Interviewer: The target is a DUF5659 domain-containing protein from Bacillales, with this sequence: MKRLDEVTSTDFFYCYTKSLSLFLKEKGIPYIIKANSIKDGNTFTLYVKCAELQKALDDYMLKVGQ

The starting minibinder is: MENLSAKDLREILKEVTRIANKKYPHTDIIFDPKLKTPQEYVMAIYGVIRAVGLNSPKKARKLFKEVEEILEEYEKLNQ

Here is the predicted structure of the unmutated complex.
Amino acid sequence: MKRLDEVTSTDFFYCYTKSLSLFLKEKGIPYIIKANSIKDGNTFTLYVKCAELQKALDDYMLKVGQ
Amino acid sequence: MENLSAKDLREILKEVTRIANKKYPHTDIIFDPKLKTPQEYVMAIYGVIRAVGLNSPKKARKLFKEVEEILEEYEKLNQ
């Protein structure tokens, strides 16, 4: 288990695409947090990078590429 | 932090999220209620600090110190 001071930004996937966050929700992939970004004014959903997330991202890319 | 249970870490995540939303406006942070593991809670606590840091690195450093104090309090209770 990583300690709080060992976690870095590269451990995360930032999702700014609503259709993708909904797809991930349907796949049962838990998000960590949802937050606003004042710099962009956009809402984002934060995920921990893992094999299950990567598989879901790959599936999404195949779907939208059709 | 190695002495903290998943339950303790979840309570810390709740408190950190509340502090961030109150003290550092424009972050409107919600964590997923489905989070279950100690590692997920640690990652979410960092995520809250990171979200604050997108607006202000100074506020993120201040929040990180507040989080360290909270962690120390919980560790004392688990000794």

All structures and binding changes here are computed predictions, not measurements.

Could the binder replacement M43→L weaken the interaction with the target?

Designer: Unlikely; it is predicted to stay similar, so the starting design remains the current lead. M43, in the binder's second helix, rests against the target's V7, D11, F12 and V48. Leucine loses D11 but keeps the hydrophobic partners, which probably matter more.

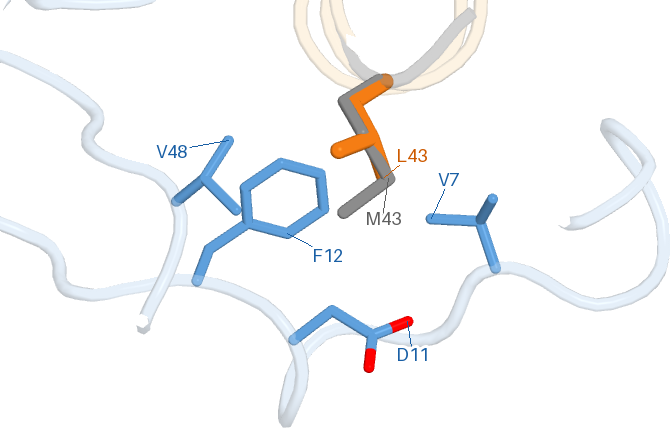
M43→L, with the old side chain in gray, the new one in orange and target residues V7, D11, F12 and V48 in blue. These views use one predicted model apiece and draw its polar contacts as dashes; the description keeps to bonds found in a majority of the models.

Interviewer: What is the net effect on binding of T27→F?

Designer: A predicted gain, and this variant becomes the current lead. In the binder's strand, T27 makes a backbone hydrogen bond with the target's N36. Phenylalanine instead lies against the target's A35, N36, S37 and F44. Its ring probably buries surface that threonine is too small to cover.

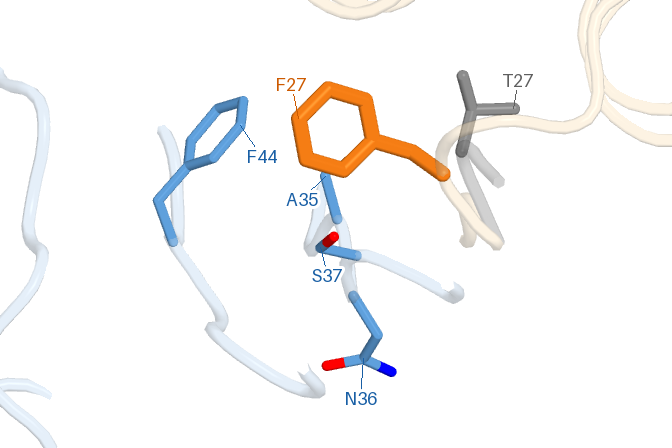
T27→F beside target residues A35, N36, S37 and F44.

Interviewer: Would R50→K hurt how this binder sticks to the target?

Designer: No real effect is expected, so arginine stays. R50, in the binder's second helix, hydrogen-bonds to the target's Y14, while lysine simply leans against that tyrosine. This suggests that the hydrogen bond is dispensable.

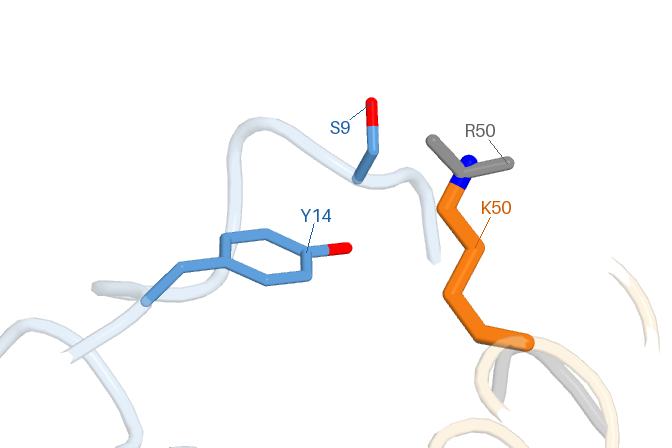
R50→K with target residues S9 and Y14.

Interviewer: Could F31→G weaken the interaction?

Designer: Yes, it is predicted to, so phenylalanine is kept. This binder strand residue only grazes the target's Y31, I32 and I33, and glycine retains just a faint contact with Y31. Other contacts shift too: binder F27 loses its packing with target N36, and binder D32 loses its packing and a hydrogen bond with target Y31. Meanwhile, the binder's L35, A44 and V48 pick up the target's P30, I32 and I33, respectively. Trading a large ring for flexible glycine may loosen the strand and change how the binder sits.

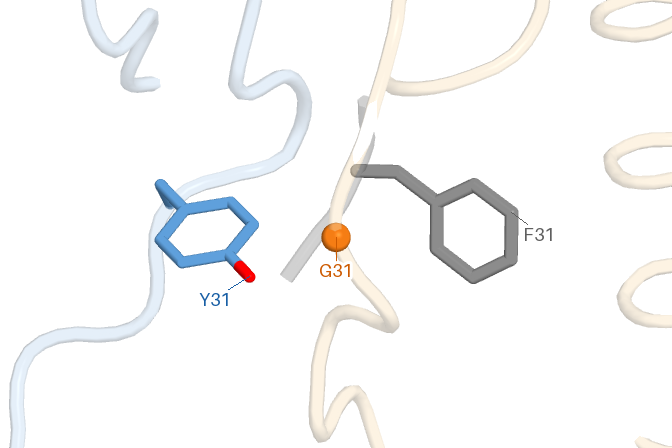
F31→G near target residue Y31, with the old binder laid onto the new pose.

Interviewer: What is the net effect of altering the current lead with D32→N/L71→I?

Designer: A gain in computed binding, and both replacements are carried forward. In a binder loop, N32 keeps aspartate's hydrogen bonds to the backbone of the target's Y31 and I32, still rests against Y31, and adds packing with I32. Position 71, in the binder's third helix, only brushes the target's L4 with either side chain. Elsewhere, binder Y46 gains a hydrogen bond to the backbone of target V7, and binder L54 reaches target Y14. A neutral amide may be easier to bury than a charge, but the replacements come together, so neither can take the credit.

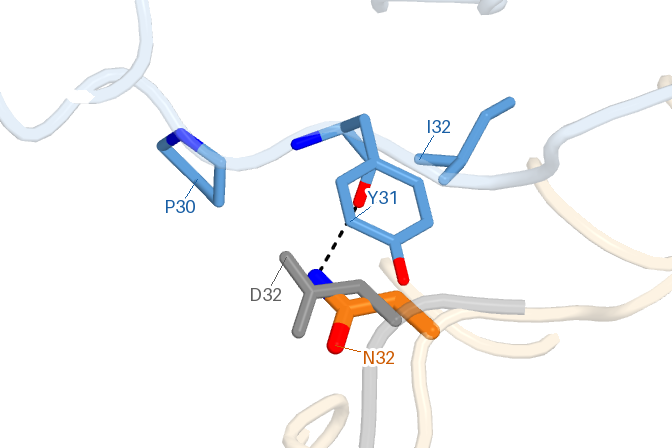
D32→N beside target residues P30, Y31 and I32.

Interviewer: Would I30→A hurt the binder's hold?

Designer: No, the prediction is about the same, and the current lead stands. The binder's I30 pairs with the target's K34 through a backbone hydrogen bond and also packs against it. Alanine gives up the packing but preserves the bond, which seems to be the main contribution here.

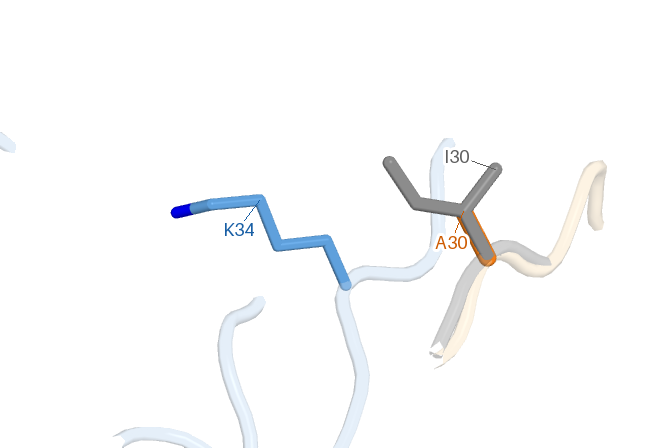
I30→A next to target residue K34.

Interviewer: Could A44→W weaken binding?

Designer: Yes, it is predicted to be far worse, so alanine stays. A44, in the binder's second helix, lightly touches the target's I32 and I33. With tryptophan, the complex has no reliable modelled arrangement, so I can't describe new contacts. A plausible inference is that there is no room for such a large ring.

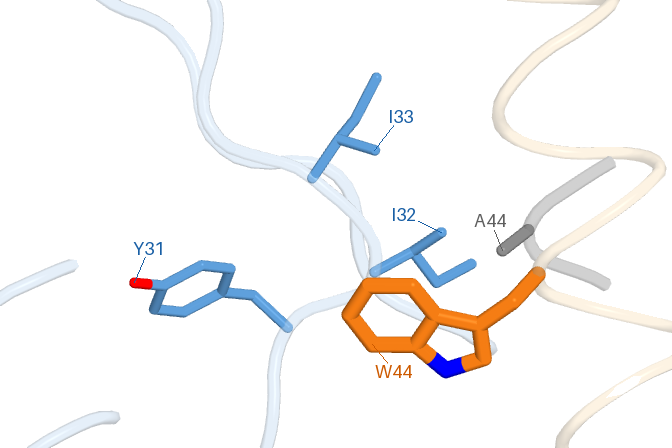
A44→W with target residues Y31, I32 and I33.

Interviewer: What is the net effect of R50→T?

Designer: No net change is predicted, and it isn't kept. In the current lead, binder R50 rests against the target's S9. Threonine contacts the target's Y14 instead, and binder Y46 loses its hydrogen bond to the backbone of target V7. A long, positive side chain appears unnecessary here.

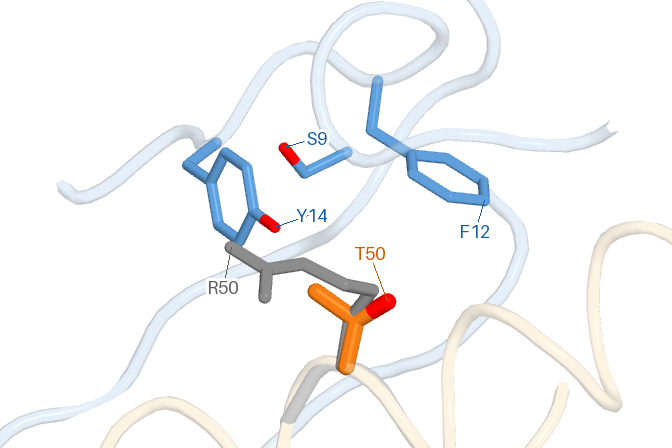
R50→T among target residues S9, F12 and Y14.

Interviewer: Would I30→M hurt how the binder sticks?

Designer: No, it is expected to make little difference, so isoleucine remains. Like alanine, methionine keeps the backbone hydrogen bond with the target's K34 and loses the packing against it. That again points to the backbone doing the work.

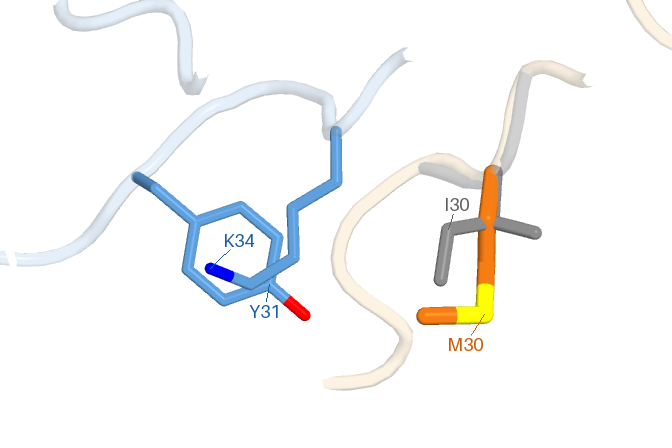
I30→M near target residues Y31 and K34.

Interviewer: Could R50→A weaken the interaction?

Designer: Unlikely; it is predicted to strengthen it, and this variant becomes the current lead. Where arginine meets the target's S9, alanine sits against its F12. Some contacts disappear: binder M1 with target R3, binder I45 with target L4, and the hydrogen bond from binder Y46 to the backbone of target V7. A small, nonpolar group may suit the aromatic F12 better than charged arginine and lysine or polar threonine do, though the contacts alone don't show why that outweighs the losses.

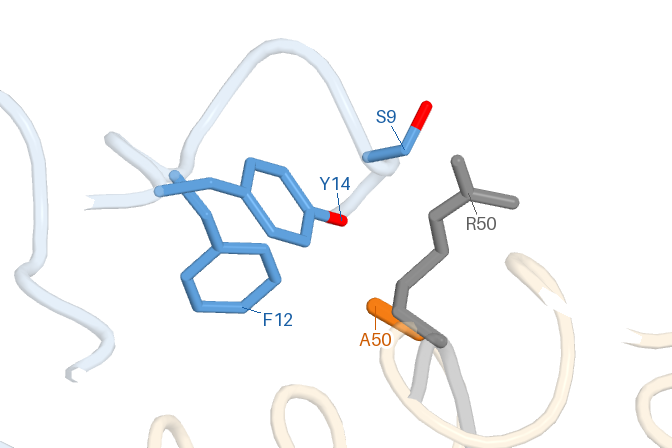
R50→A among target residues S9, F12 and Y14.

Interviewer: What is the net effect on binding of P25→K/L54→K?

Designer: A predicted loss, so neither is kept. Binder loop position 25 only skims the target's I38 before and after. L54, in the binder's second helix, contacts the target's Y14 and F44, whereas lysine retains only Y14. Binder A51 gains contact with target F44, and binder F27 loses target N36. Putting a charge on this aromatic patch may be costly, but I can't separate that from removing a proline that could stiffen the loop.

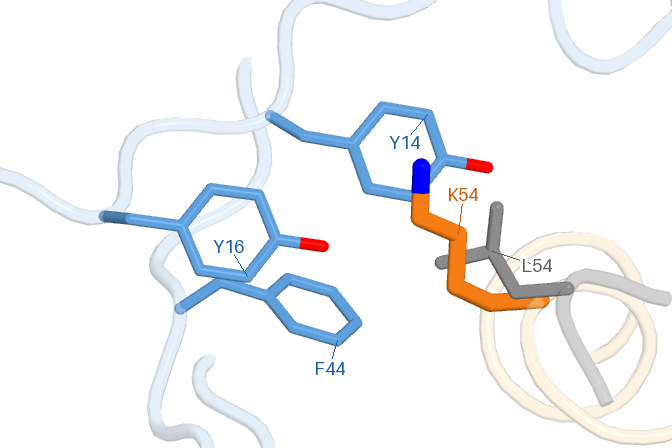
L54→K with target residues Y14, Y16 and F44.

Interviewer: Would F27→Y hurt binding?

Designer: No real effect is predicted, so phenylalanine stays. Both rings cover the target's A35, N36, S37 and F44. The ring seems to supply what matters, with little contribution from the added hydroxyl.

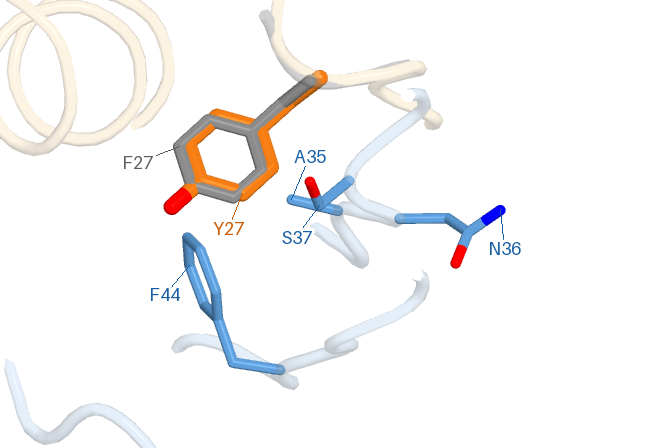
F27→Y beside target residues A35, N36, S37 and F44.

Interviewer: Could A51→I weaken the hold on the target?

Designer: Unlikely; modelled binding improves, making this the current lead. A51, in the binder's second helix, hardly reaches the target's I33 and F44. Isoleucine settles against both, along with the target's A35 and L46. The larger, branched side chain probably fills hydrophobic space that alanine leaves open.

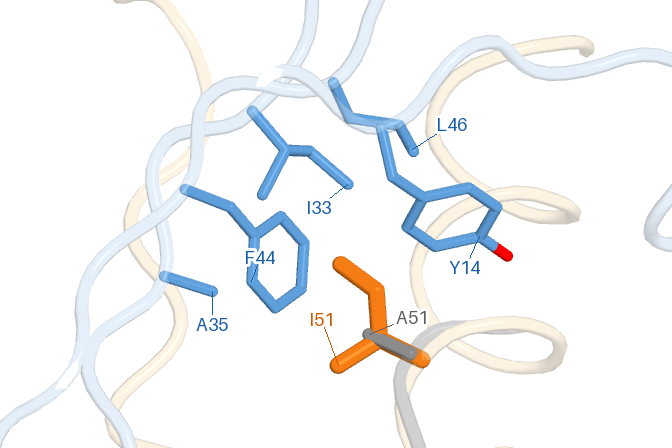
A51→I among target residues Y14, I33, A35, F44 and L46.

Interviewer: What is the net effect of I30→W?

Designer: Essentially none in the prediction, so the current lead is unchanged. Tryptophan keeps isoleucine's backbone hydrogen bond with the target's K34 and adds packing along K34, A35 and N36, while binder I29 loses contact with target I33. These changes may offset each other, or the side chain here may simply matter little, as alanine and methionine suggest.

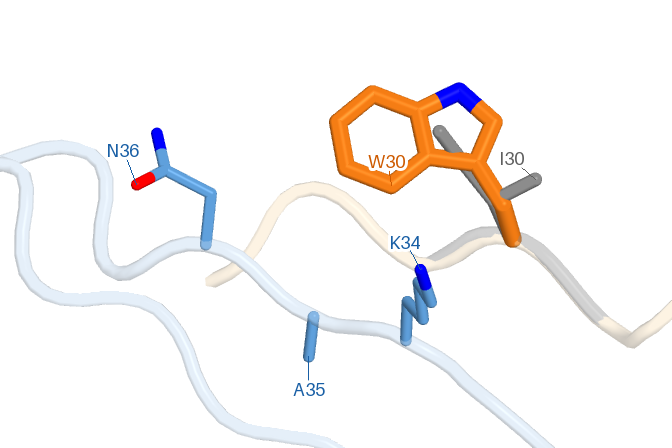
I30→W along target residues K34, A35 and N36.

Interviewer: With I51 now in the binder, would F27→Y hurt?

Designer: No, predicted binding is again similar, and phenylalanine is retained. Here binder F27 touches the target's A35, S37 and F44. Tyrosine keeps those and adds N36 with no clear benefit, so the rings look interchangeable in both settings.

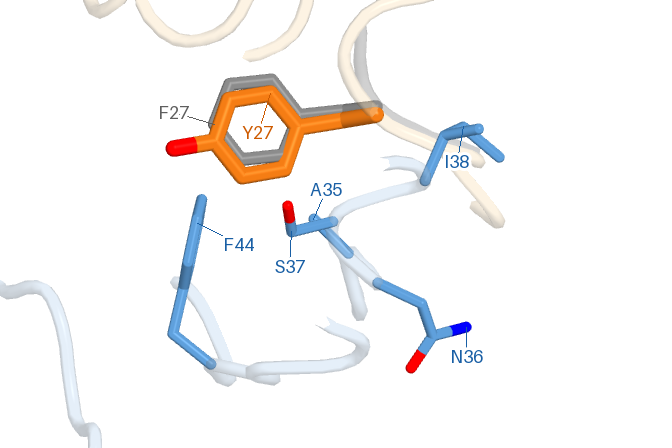
F27→Y with target residues A35, N36, S37, I38 and F44.

Interviewer: Could D28→S weaken the interaction?

Designer: Unlikely; it is expected to stay similar, and aspartate remains. At this binder strand position, both residues form a backbone hydrogen bond with the target's N36, and serine also touches its I38. The negative charge doesn't appear to be needed.

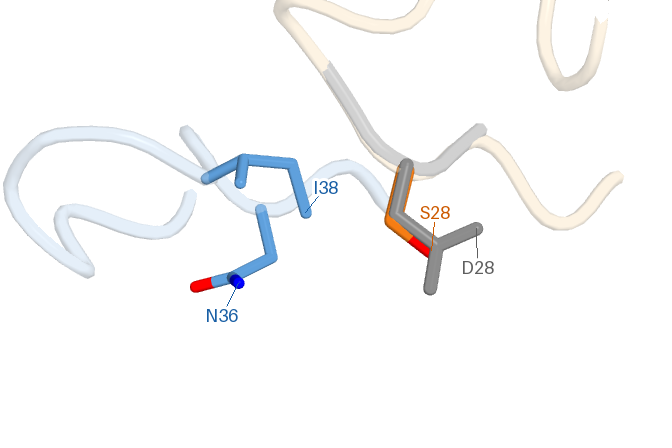
D28→S near target residues N36 and I38.

Interviewer: Which design is best overall?

Designer: The one carrying T27→F/D32→N/R50→A/A51→I/L71→I. It is predicted to bind far better than the start, with a confidently modelled interface. Its sequence is: MENLSAKDLREILKEVTRIANKKYPHFDIIFNPKLKTPQEYVMAIYGVIAIVGLNSPKKARKLFKEVEEIIEEYEKLNQ

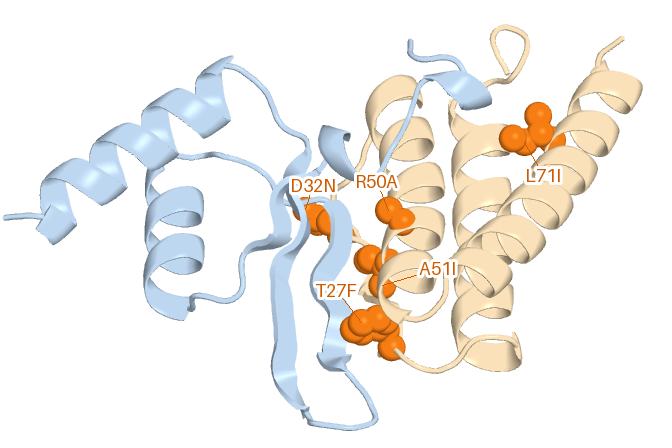
The whole final complex, with the target in pale blue, the binder in pale orange and the side chains that differ from the start as orange spheres.

Interviewer: What does this target want from a binder?

Designer: The predictions favor a paired strand beside a largely hydrophobic helix face. The binder's H26, D28, I30 and N32 make backbone hydrogen bonds with the target's I38, N36, K34 and I32, respectively. Binder positions 28 and 30 tolerate the side chains tried, while 27 favors an aromatic ring against the target's A35, S37 and F44.

On the binder's helix, they favor small, nonpolar alanine at 50 against target F12, and a larger hydrophobic residue at 51 against target I33, A35, F44 and L46. Methionine or leucine serves at binder position 43, facing target V7, F12 and V48. Binder L54 covers target Y14 and F44, while binder Y46 and F64, which are never varied, meet target L4. The binder's N32 and I71 are supported only as a pair.

In the binder, the predictions argue against glycine at 31, against lysines at 25 and 54 together, and most strongly against bulky tryptophan at 44.